# Mutating a nanobody against the toxin HicA

The target is the toxin HicA from Alphaproteobacteria: MVKPAKLYQQLLASRAGVISFRDFVRLLEAFGFVHDRTIGSHRQYVHPKVPRSLPVQPTGKDAKRYQVRELLDIVEAYGLHIEK

The starting nanobody, numbered sequentially rather than by an antibody scheme, is: QVQLQESGGGLVQPGGSLRLSCAASGFTFSDDAMYWVRQAPEKGLEWVSTISRDGSKTYYKDSVKGRFTVSRDNAKNTLYLQMNSLKPEDAAQYYCAKRAYLYGGSYYGHDGGIYRGQGTQVTVSS

Here is the predicted structure of the unmutated complex.
Amino acid sequence: MVKPAKLYQQLLASRAGVISFRDFVRLLEAFGFVHDRTIGSHRQYVHPKVPRSLPVQPTGKDAKRYQVRELLDIVEAYGLHIEK
Amino acid sequence: QVQLQESGGGLVQPGGSLRLSCAASGFTFSDDAMYWVRQAPEKGLEWVSTISRDGSKTYYKDSVKGRFTVSRDNAKNTLYLQMNSLKPEDAAQYYCAKRAYLYGGSYYGHDGGIYRGQGTQVTVSS
């Protein structure tokens, strides 16, 4: 399994990169996001520093590219870093 | 509809104190975490503090830890920020905020999917 910090660096190096849904959730959680509630088909992940939710639709394969991009945008906008 | 109204700002000297309040209506206040954010002139919104829905967890931007205290009174639908030892760099328009819960992969709604009030001005000068 690729550690979340390495996953993050790989995504920064390749904006068109594909990651599995499982790895995307691991990356979310490493940044400190937690599942707050589910609305329709979307899990609403939240972070104490981010005054909006990140909606995530579970998939059996790869994470959706726009959801990965939204995470990367939020990380940059709010100065998030990987916690351990 | 969600309404948030901040108050309690003003002019203080460095080292002074202010207590901000936020009156909330139009949603079940006790169901949501609440935020304080601030904006200085020509700068983006900056996160300051978060409090969980029941008040049991609080979070602070590093530069305000130990000086600011967030609290809430769910019976009064009110959010507070006690600001002590104020510094010139704390001068900003302060907003209380709550999350918008988004559907799908795009930001919808105002200000990137957050609800906030009109703000209250904090000015720190000698």

Every structure and effect on binding described here is a computed estimate, not a measurement.

## 1. Y103D

Does Y103D reduce how well the binder holds onto the target? No, the predicted hold is about the same. Tyr103, in the binder's CDR3, rests against target Ile39, and the smaller aspartate keeps that contact, which suggests that the ring is dispensable. Binder Ala100 gains a backbone hydrogen bond to target Ser53, and binder Tyr107 meets target Pro55, without net benefit. The starting design remains the incumbent.

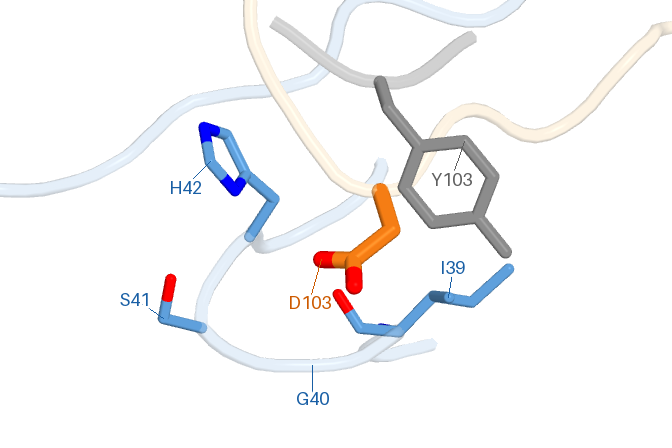
Y103D beside target Ile39 and His42, with the old side chain in gray, the new one in orange and target residues in blue. In every panel, a dashed line is a polar contact in that particular model; the text follows the consensus of the predictions, so the two can differ.

## 2. Y35F

Does Y35F render the binder less effective? No, it is predicted to bind more effectively, and this variant becomes the incumbent. In CDR1, Tyr35 lies against target Val50 and Pro51 and hydrogen-bonds to the Val50 backbone. Phenylalanine keeps the nonpolar contacts without the hydroxyl, and binder Arg99 now bonds to that backbone instead. The ring appears to be the useful part, with the polar job perhaps better done by arginine.

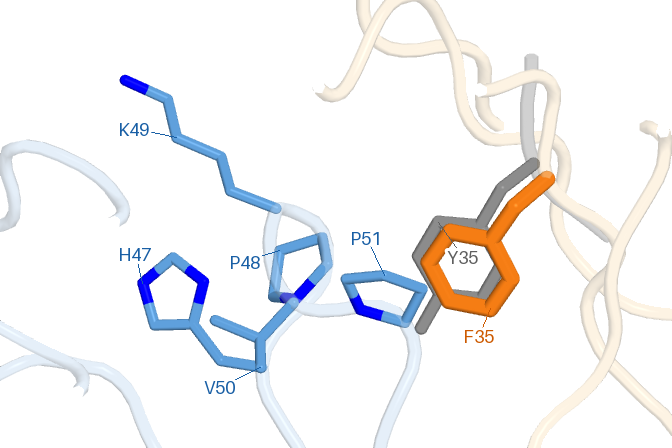
Y35F with the target loop from His47 to Pro51.

## 3. R99W

What does R99W do to complex formation? Complex formation is predicted to be strongly disfavoured. Arg99 in CDR3 lies along target Val46, Pro51, Arg52 and Ser53 while hydrogen-bonding to the backbone of His47 and Val50. With tryptophan, no reliable bound arrangement emerges. A rigid double ring probably cannot reproduce arginine's reach and bonding geometry.

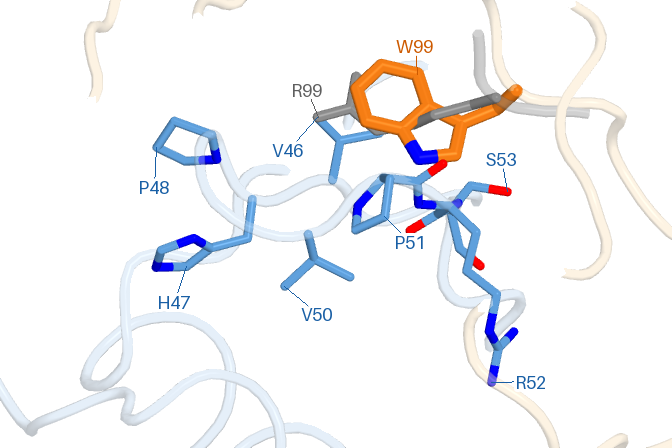
R99W among target Val46, His47 and Val50 through Ser53.

## 4. L102F

If we introduce L102F, should we expect the binder to improve? No, expect no meaningful change. Leu102 in CDR3 bonds to target Gln44 through its backbone. Phenylalanine preserves this and adds contact with target His42 and Pro55. New hydrogen bonds also link binder Ala100 and Tyr107 to target Ser53, and binder Tyr101 to target Arg37. Extra contacts need not make a better design, and the incumbent stays.

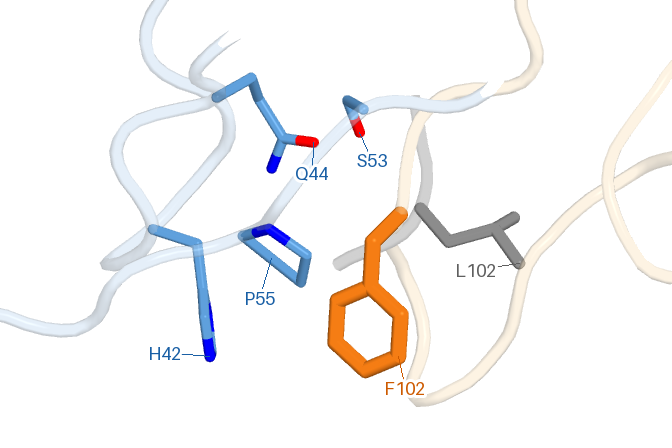
L102F with target His42, Gln44, Ser53 and Pro55.

## 5. Y59I/S106N/Y107L

Is Y59I/S106N/Y107L likely to harm binding? Yes, the predicted harm is large. In the incumbent, CDR2's Tyr59 leans on target Pro48. In CDR3, Ser106 touches target Tyr66, Tyr107 touches target Arg52 and Pro55, and both hydrogen-bond to target Glu70, the tyrosine through its backbone. The variant cannot be placed on the target with confidence. Losing the aromatic surfaces may matter, but no single mutation can be blamed.

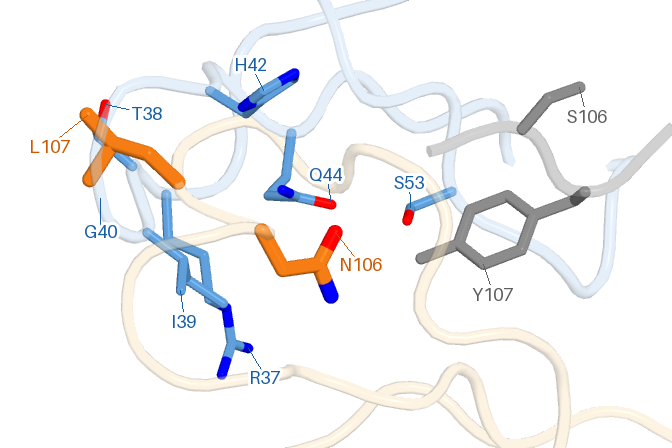
Y107L and S106N, laid onto the incumbent's pose, with target residues including Arg37, Ile39, His42 and Gln44.

## 6. R99S/A100N/G104N

Does R99S/A100N/G104N loosen the binder's hold? Yes, the predicted hold is greatly reduced, and the modelled complex becomes uncertain. Within CDR3, Ala100 only grazes target Ser53, as Gly104 does target His42, whereas Arg99 is closely engaged with the target loop. Serine's short reach is a plausible cause, although the new asparagines could contribute.

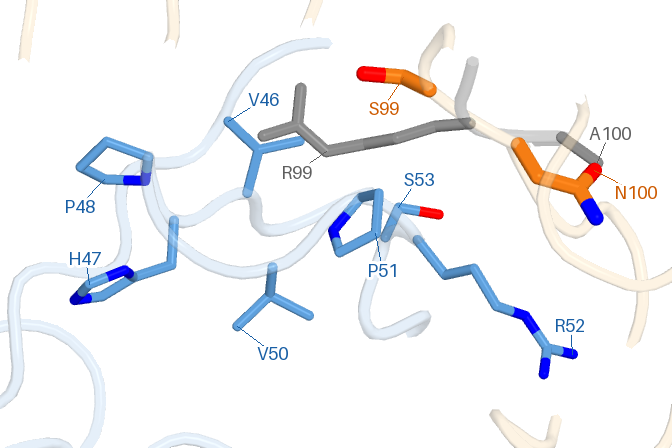
R99S and A100N near target Val46, His47 and Val50 through Ser53.

## 7. G112D

Does G112D make the binder less effective? No, it is predicted to be about equally effective. Gly112 in CDR3 has no lasting contact with the target, and aspartate only brushes target Arg52. Opposite charges attract, but no salt bridge forms here, and the mutation is not kept.

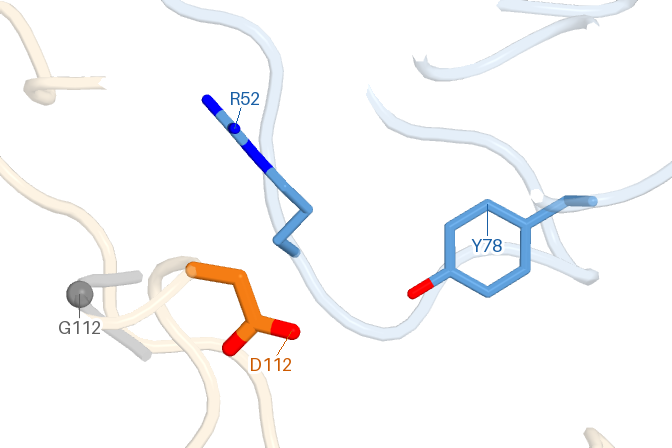
G112D with target Arg52 and Tyr78.

## 8. G104H

How would you expect G104H to affect complex formation? It is predicted to leave complex formation essentially unaffected. Glycine at this CDR3 position sits just within reach of target His42, and the much larger histidine makes no more of the encounter. There seems to be room for a side chain but little for this one to grip, so Gly104 stays.

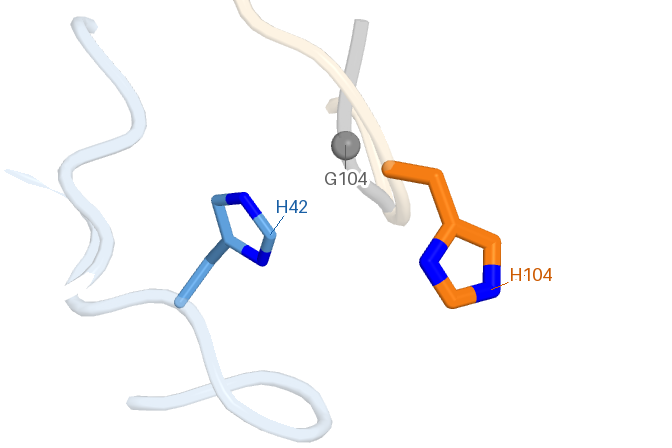
G104H next to target His42.

## 9. F35W

Should we expect an improvement from F35W? No, expect a steep decline. Binder Phe35 sits against target Val50 and Pro51, while the tryptophan variant yields no trustworthy complex. Since both tyrosine and phenylalanine fit here, the likely limit is size or shape: the site accepts a single ring but apparently not a fused pair.

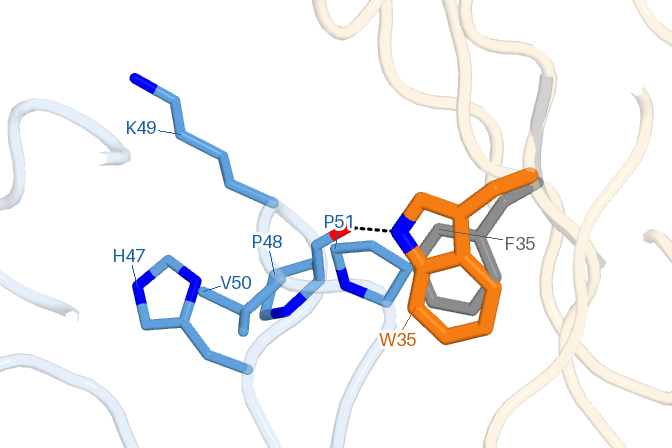
F35W beside target His47 through Pro51.

## 10. F35Y/R99Y/Y107D

Is F35Y/R99Y/Y107D likely to be harmful? Yes, it is predicted to be very harmful to binding, leaving the binder without a dependable position. The variant restores the less favoured Tyr35, replaces the arginine that bonds to the backbone of target His47 and Val50, and removes the ring that meets target Arg52 and Pro55. Their separate costs cannot be read from this combination.

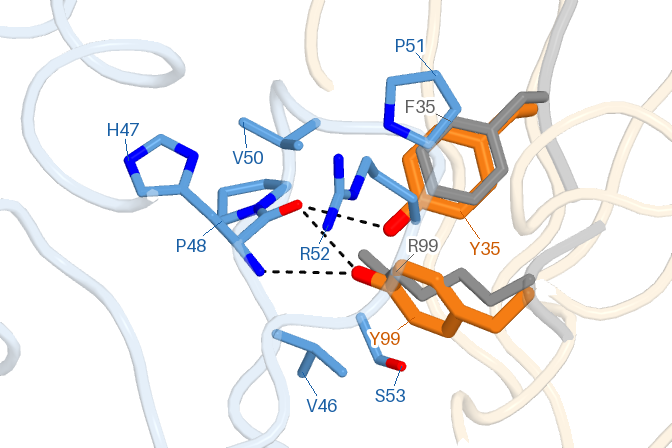
R99Y and F35Y with target Val46, His47, Pro48 and Val50 through Ser53.

## 11. L102R

Does L102R weaken the binder's grip? No, the predicted grip is much the same, and the incumbent stands. Binder Arg102 retains the backbone bond to target Gln44, reaches target Pro55 and forms a salt bridge with target Glu70. It also brings its positive charge near target Arg52, so attraction and repulsion may roughly cancel.

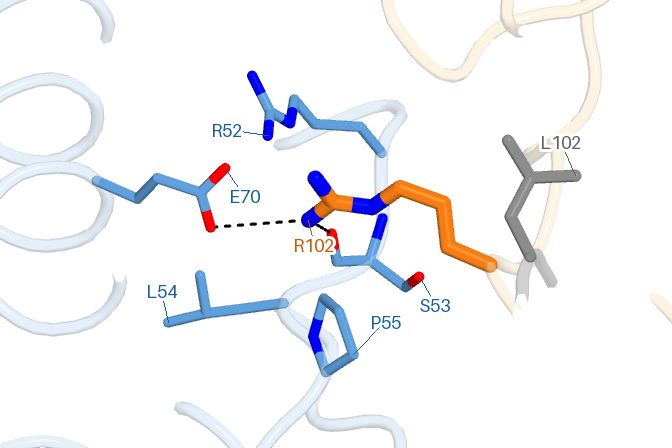
L102R with target Arg52, Pro55 and Glu70.

## 12. R99K

Does R99K leave the binder less effective? Yes, it is predicted to be far less effective, with no convincing bound structure. Lysine keeps the positive charge of binder Arg99, so charge alone appears insufficient. Arginine ends in a flat guanidinium group that donates hydrogen bonds in several directions, and this probably lets it bridge the backbone of target His47 and Val50 in a way lysine cannot.

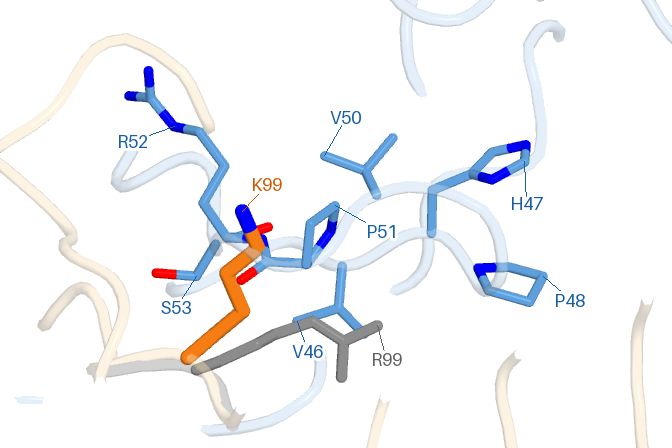
R99K, laid onto the incumbent's pose, near target Val46, His47 and Val50 through Ser53.

## 13. R99Y

What happens to complex formation with R99Y alone? It is predicted to be heavily disfavoured. Tyrosine offers a flat surface and a hydroxyl in place of the binder's arginine, yet the variant finds no secure placement against the target loop. This mutation by itself is therefore enough to cause a decline like that of variant 10.

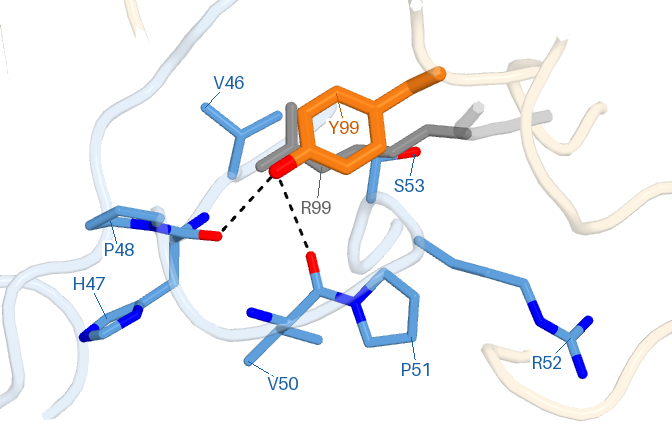
R99Y among target Val46, His47, Val50 and Pro51.

## 14. S106N

Would S106N be expected to improve the binder? No, expect little change. Binder Ser106 touches target Tyr66 and hydrogen-bonds to target Glu70. Asparagine gives up these contacts at no evident cost, so they seem peripheral. The mutation is not kept, but it suggests that the decline in variant 5 comes from the tyrosine replacements or from the combination.

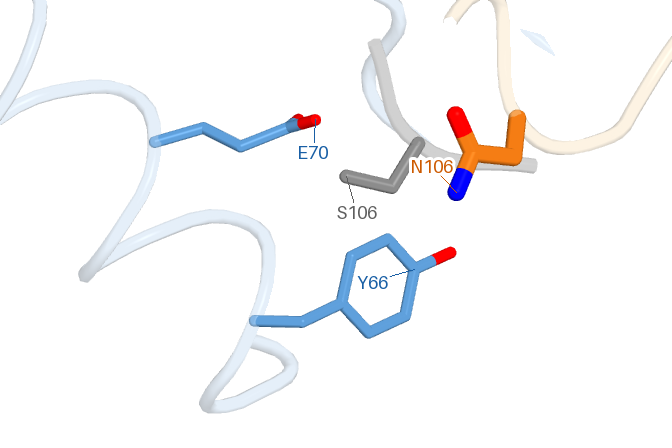
S106N with target Tyr66 and Glu70.

## 15. Y103D with Phe35 in place

Is Y103D likely to harm binding now that the binder carries Phe35? No, it is predicted to be beneficial, and the variant becomes the incumbent. Binder Tyr103 lies against target Ile39 and Gly40. Aspartate keeps the Ile39 contact and adds a hydrogen bond to target His42, a natural partner for a carboxylate. That bond is absent in variant 1 and may explain the different result, though the contacts do not show how Phe35 would encourage it.

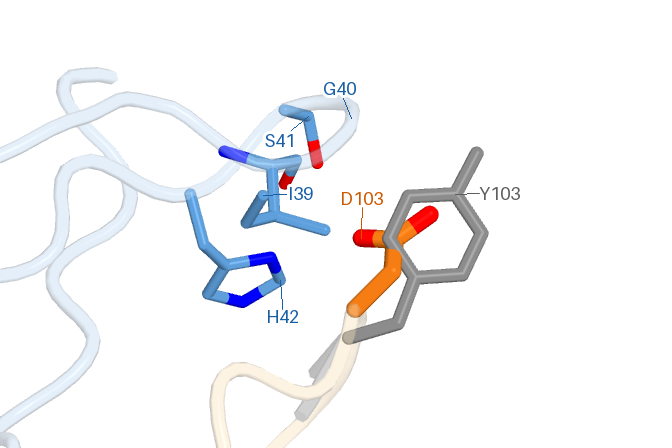
Y103D alongside target Ile39, Gly40, Ser41 and His42.

## 16. R99Y/S106G/G113S

Does R99Y/S106G/G113S reduce the binder's hold? Yes, the predicted hold is much reduced. This time Tyr99 is modelled with the same target partners as arginine, including the backbone of His47 and Val50. Elsewhere in CDR3, Gly106 loses the bond to target Glu70, and Ser113 skims target Arg52 where glycine skims both Pro51 and Arg52. Framework Trp47 even gains contact and a hydrogen bond with target Pro48. These contacts do not explain so large a drop, but it agrees with the other Tyr99 variants.

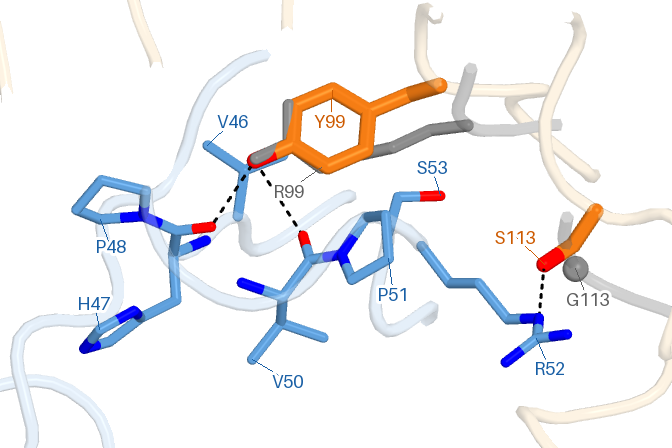
R99Y and G113S with target His47, Pro48 and Val50 through Ser53.

## 17. R99E/Y101Q/S106V

Does R99E/Y101Q/S106V render the binder less effective? Yes, far less so by prediction, and no credible complex results. Glutamate at binder position 99 reverses the charge and cannot donate arginine's hydrogen bonds. Glutamine replaces CDR3's Tyr101, which bonds to target Asp36 and spreads over target Arg37, Ile39, Gln44 and Ser53. Valine lacks the hydroxyl that Ser106 offers target Glu70. The first two changes look costliest, but neither is isolated.

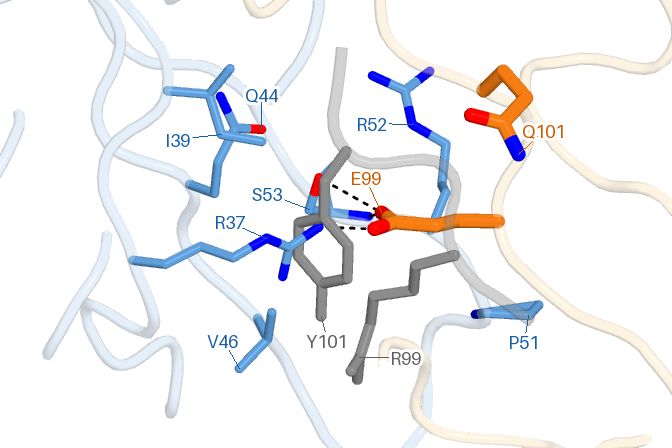
R99E and Y101Q with target Arg37, Ile39, Gln44, Val46 and Pro51 through Ser53.

## 18. A33D/L102F/Y107D

What would you predict for complex formation with A33D/L102F/Y107D? It is predicted to be favoured, and all three mutations pass into the incumbent. Binder Phe102 keeps the backbone bond to target Gln44 and settles against target His42 and Pro55, whose rings suit an aromatic neighbour. Binder positions 33, in CDR1, and 107 have no persistent target contact before or after, Tyr107 having already lost its earlier partners. Binder Ser106 loses its bond to target Glu70.

Phe102 makes the visible gain, but L102F alone is neutral on an earlier incumbent, so the credit belongs to the combination.

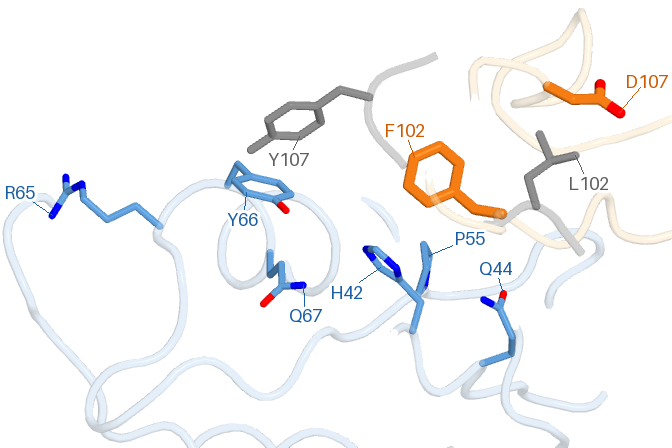
L102F and Y107D with target His42, Gln44, Pro55 and Arg65 through Gln67.

## 19. D31Y/F35A/R99L

If we introduce D31Y/F35A/R99L, should the binder improve? No, expect a severe decline, with no well-defined complex. Asp31 in CDR1 bonds to target Arg37 through its backbone, which tyrosine could in principle also do. Alanine, however, removes the ring against target Val50 and Pro51, and leucine's side chain cannot make the hydrogen bonds of binder Arg99. Disturbing both contacts with the same target loop is a likely cause.

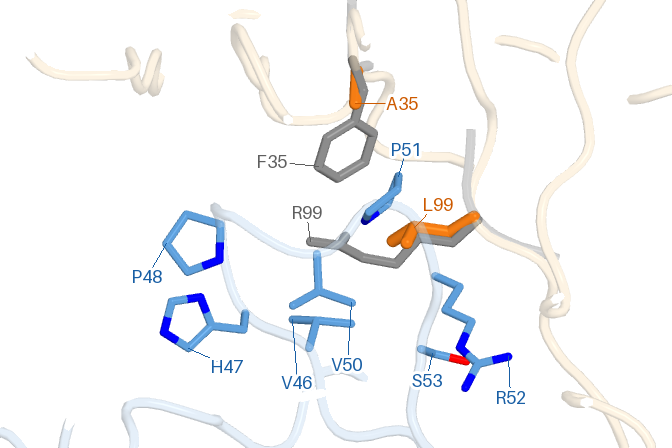
R99L and F35A near target Val46, His47, Val50 and Pro51.

## The resulting design

The best design is variant 18, which carries A33D/Y35F/L102F/Y103D/Y107D relative to the start. It is predicted to bind far better than the starting nanobody, and its interface is modelled with confidence.

Its sequence is: QVQLQESGGGLVQPGGSLRLSCAASGFTFSDDDMFWVRQAPEKGLEWVSTISRDGSKTYYKDSVKGRFTVSRDNAKNTLYLQMNSLKPEDAAQYYCAKRAYFDGGSDYGHDGGIYRGQGTQVTVSS

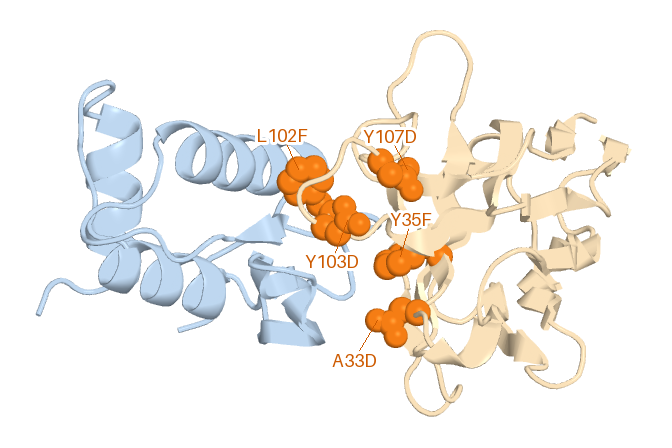
The whole final complex, with the target in pale blue, the binder in pale orange and side chains that differ from the start as orange spheres.

## What HicA wants from a binder

Above all, the predictions favour a close fit to the target's His47 to Ser53 loop. Binder position 99 calls for arginine, which lies along the loop and bonds to its backbone. Position 35 does best with phenylalanine against target Val50 and Pro51. Around them, binder Val37 and Ile114 meet target Pro51, binder Thr50 and Tyr59 meet target Pro48, and binder Trp47 meets target Lys49 and Tyr78.

On the target's strands, the modelled interface pairs opposite charges: binder Asp32 with target Arg37, and binder Arg53 with target Asp36. Binder Tyr101 adds a broad ring and a hydrogen bond to target Asp36, while the backbones of binder residues 31 and 102 bond to target Arg37 and Gln44, respectively. Neither the charge pairs, Tyr101 nor the supporting residues around the loop are tested singly, so their importance is inferred from the structure.

The predictions allow more freedom at binder positions 102 to 104, 106 and 112. They favour aspartate at 103 once Phe35 is present, although its bond to target His42 is not among the final design's steady contacts, and they favour Phe102 in company with Asp33 and Asp107. They argue against tryptophan at 35, suggest caution in removing Tyr59 or Tyr101, and disfavour every variant that replaces Arg99, even with lysine.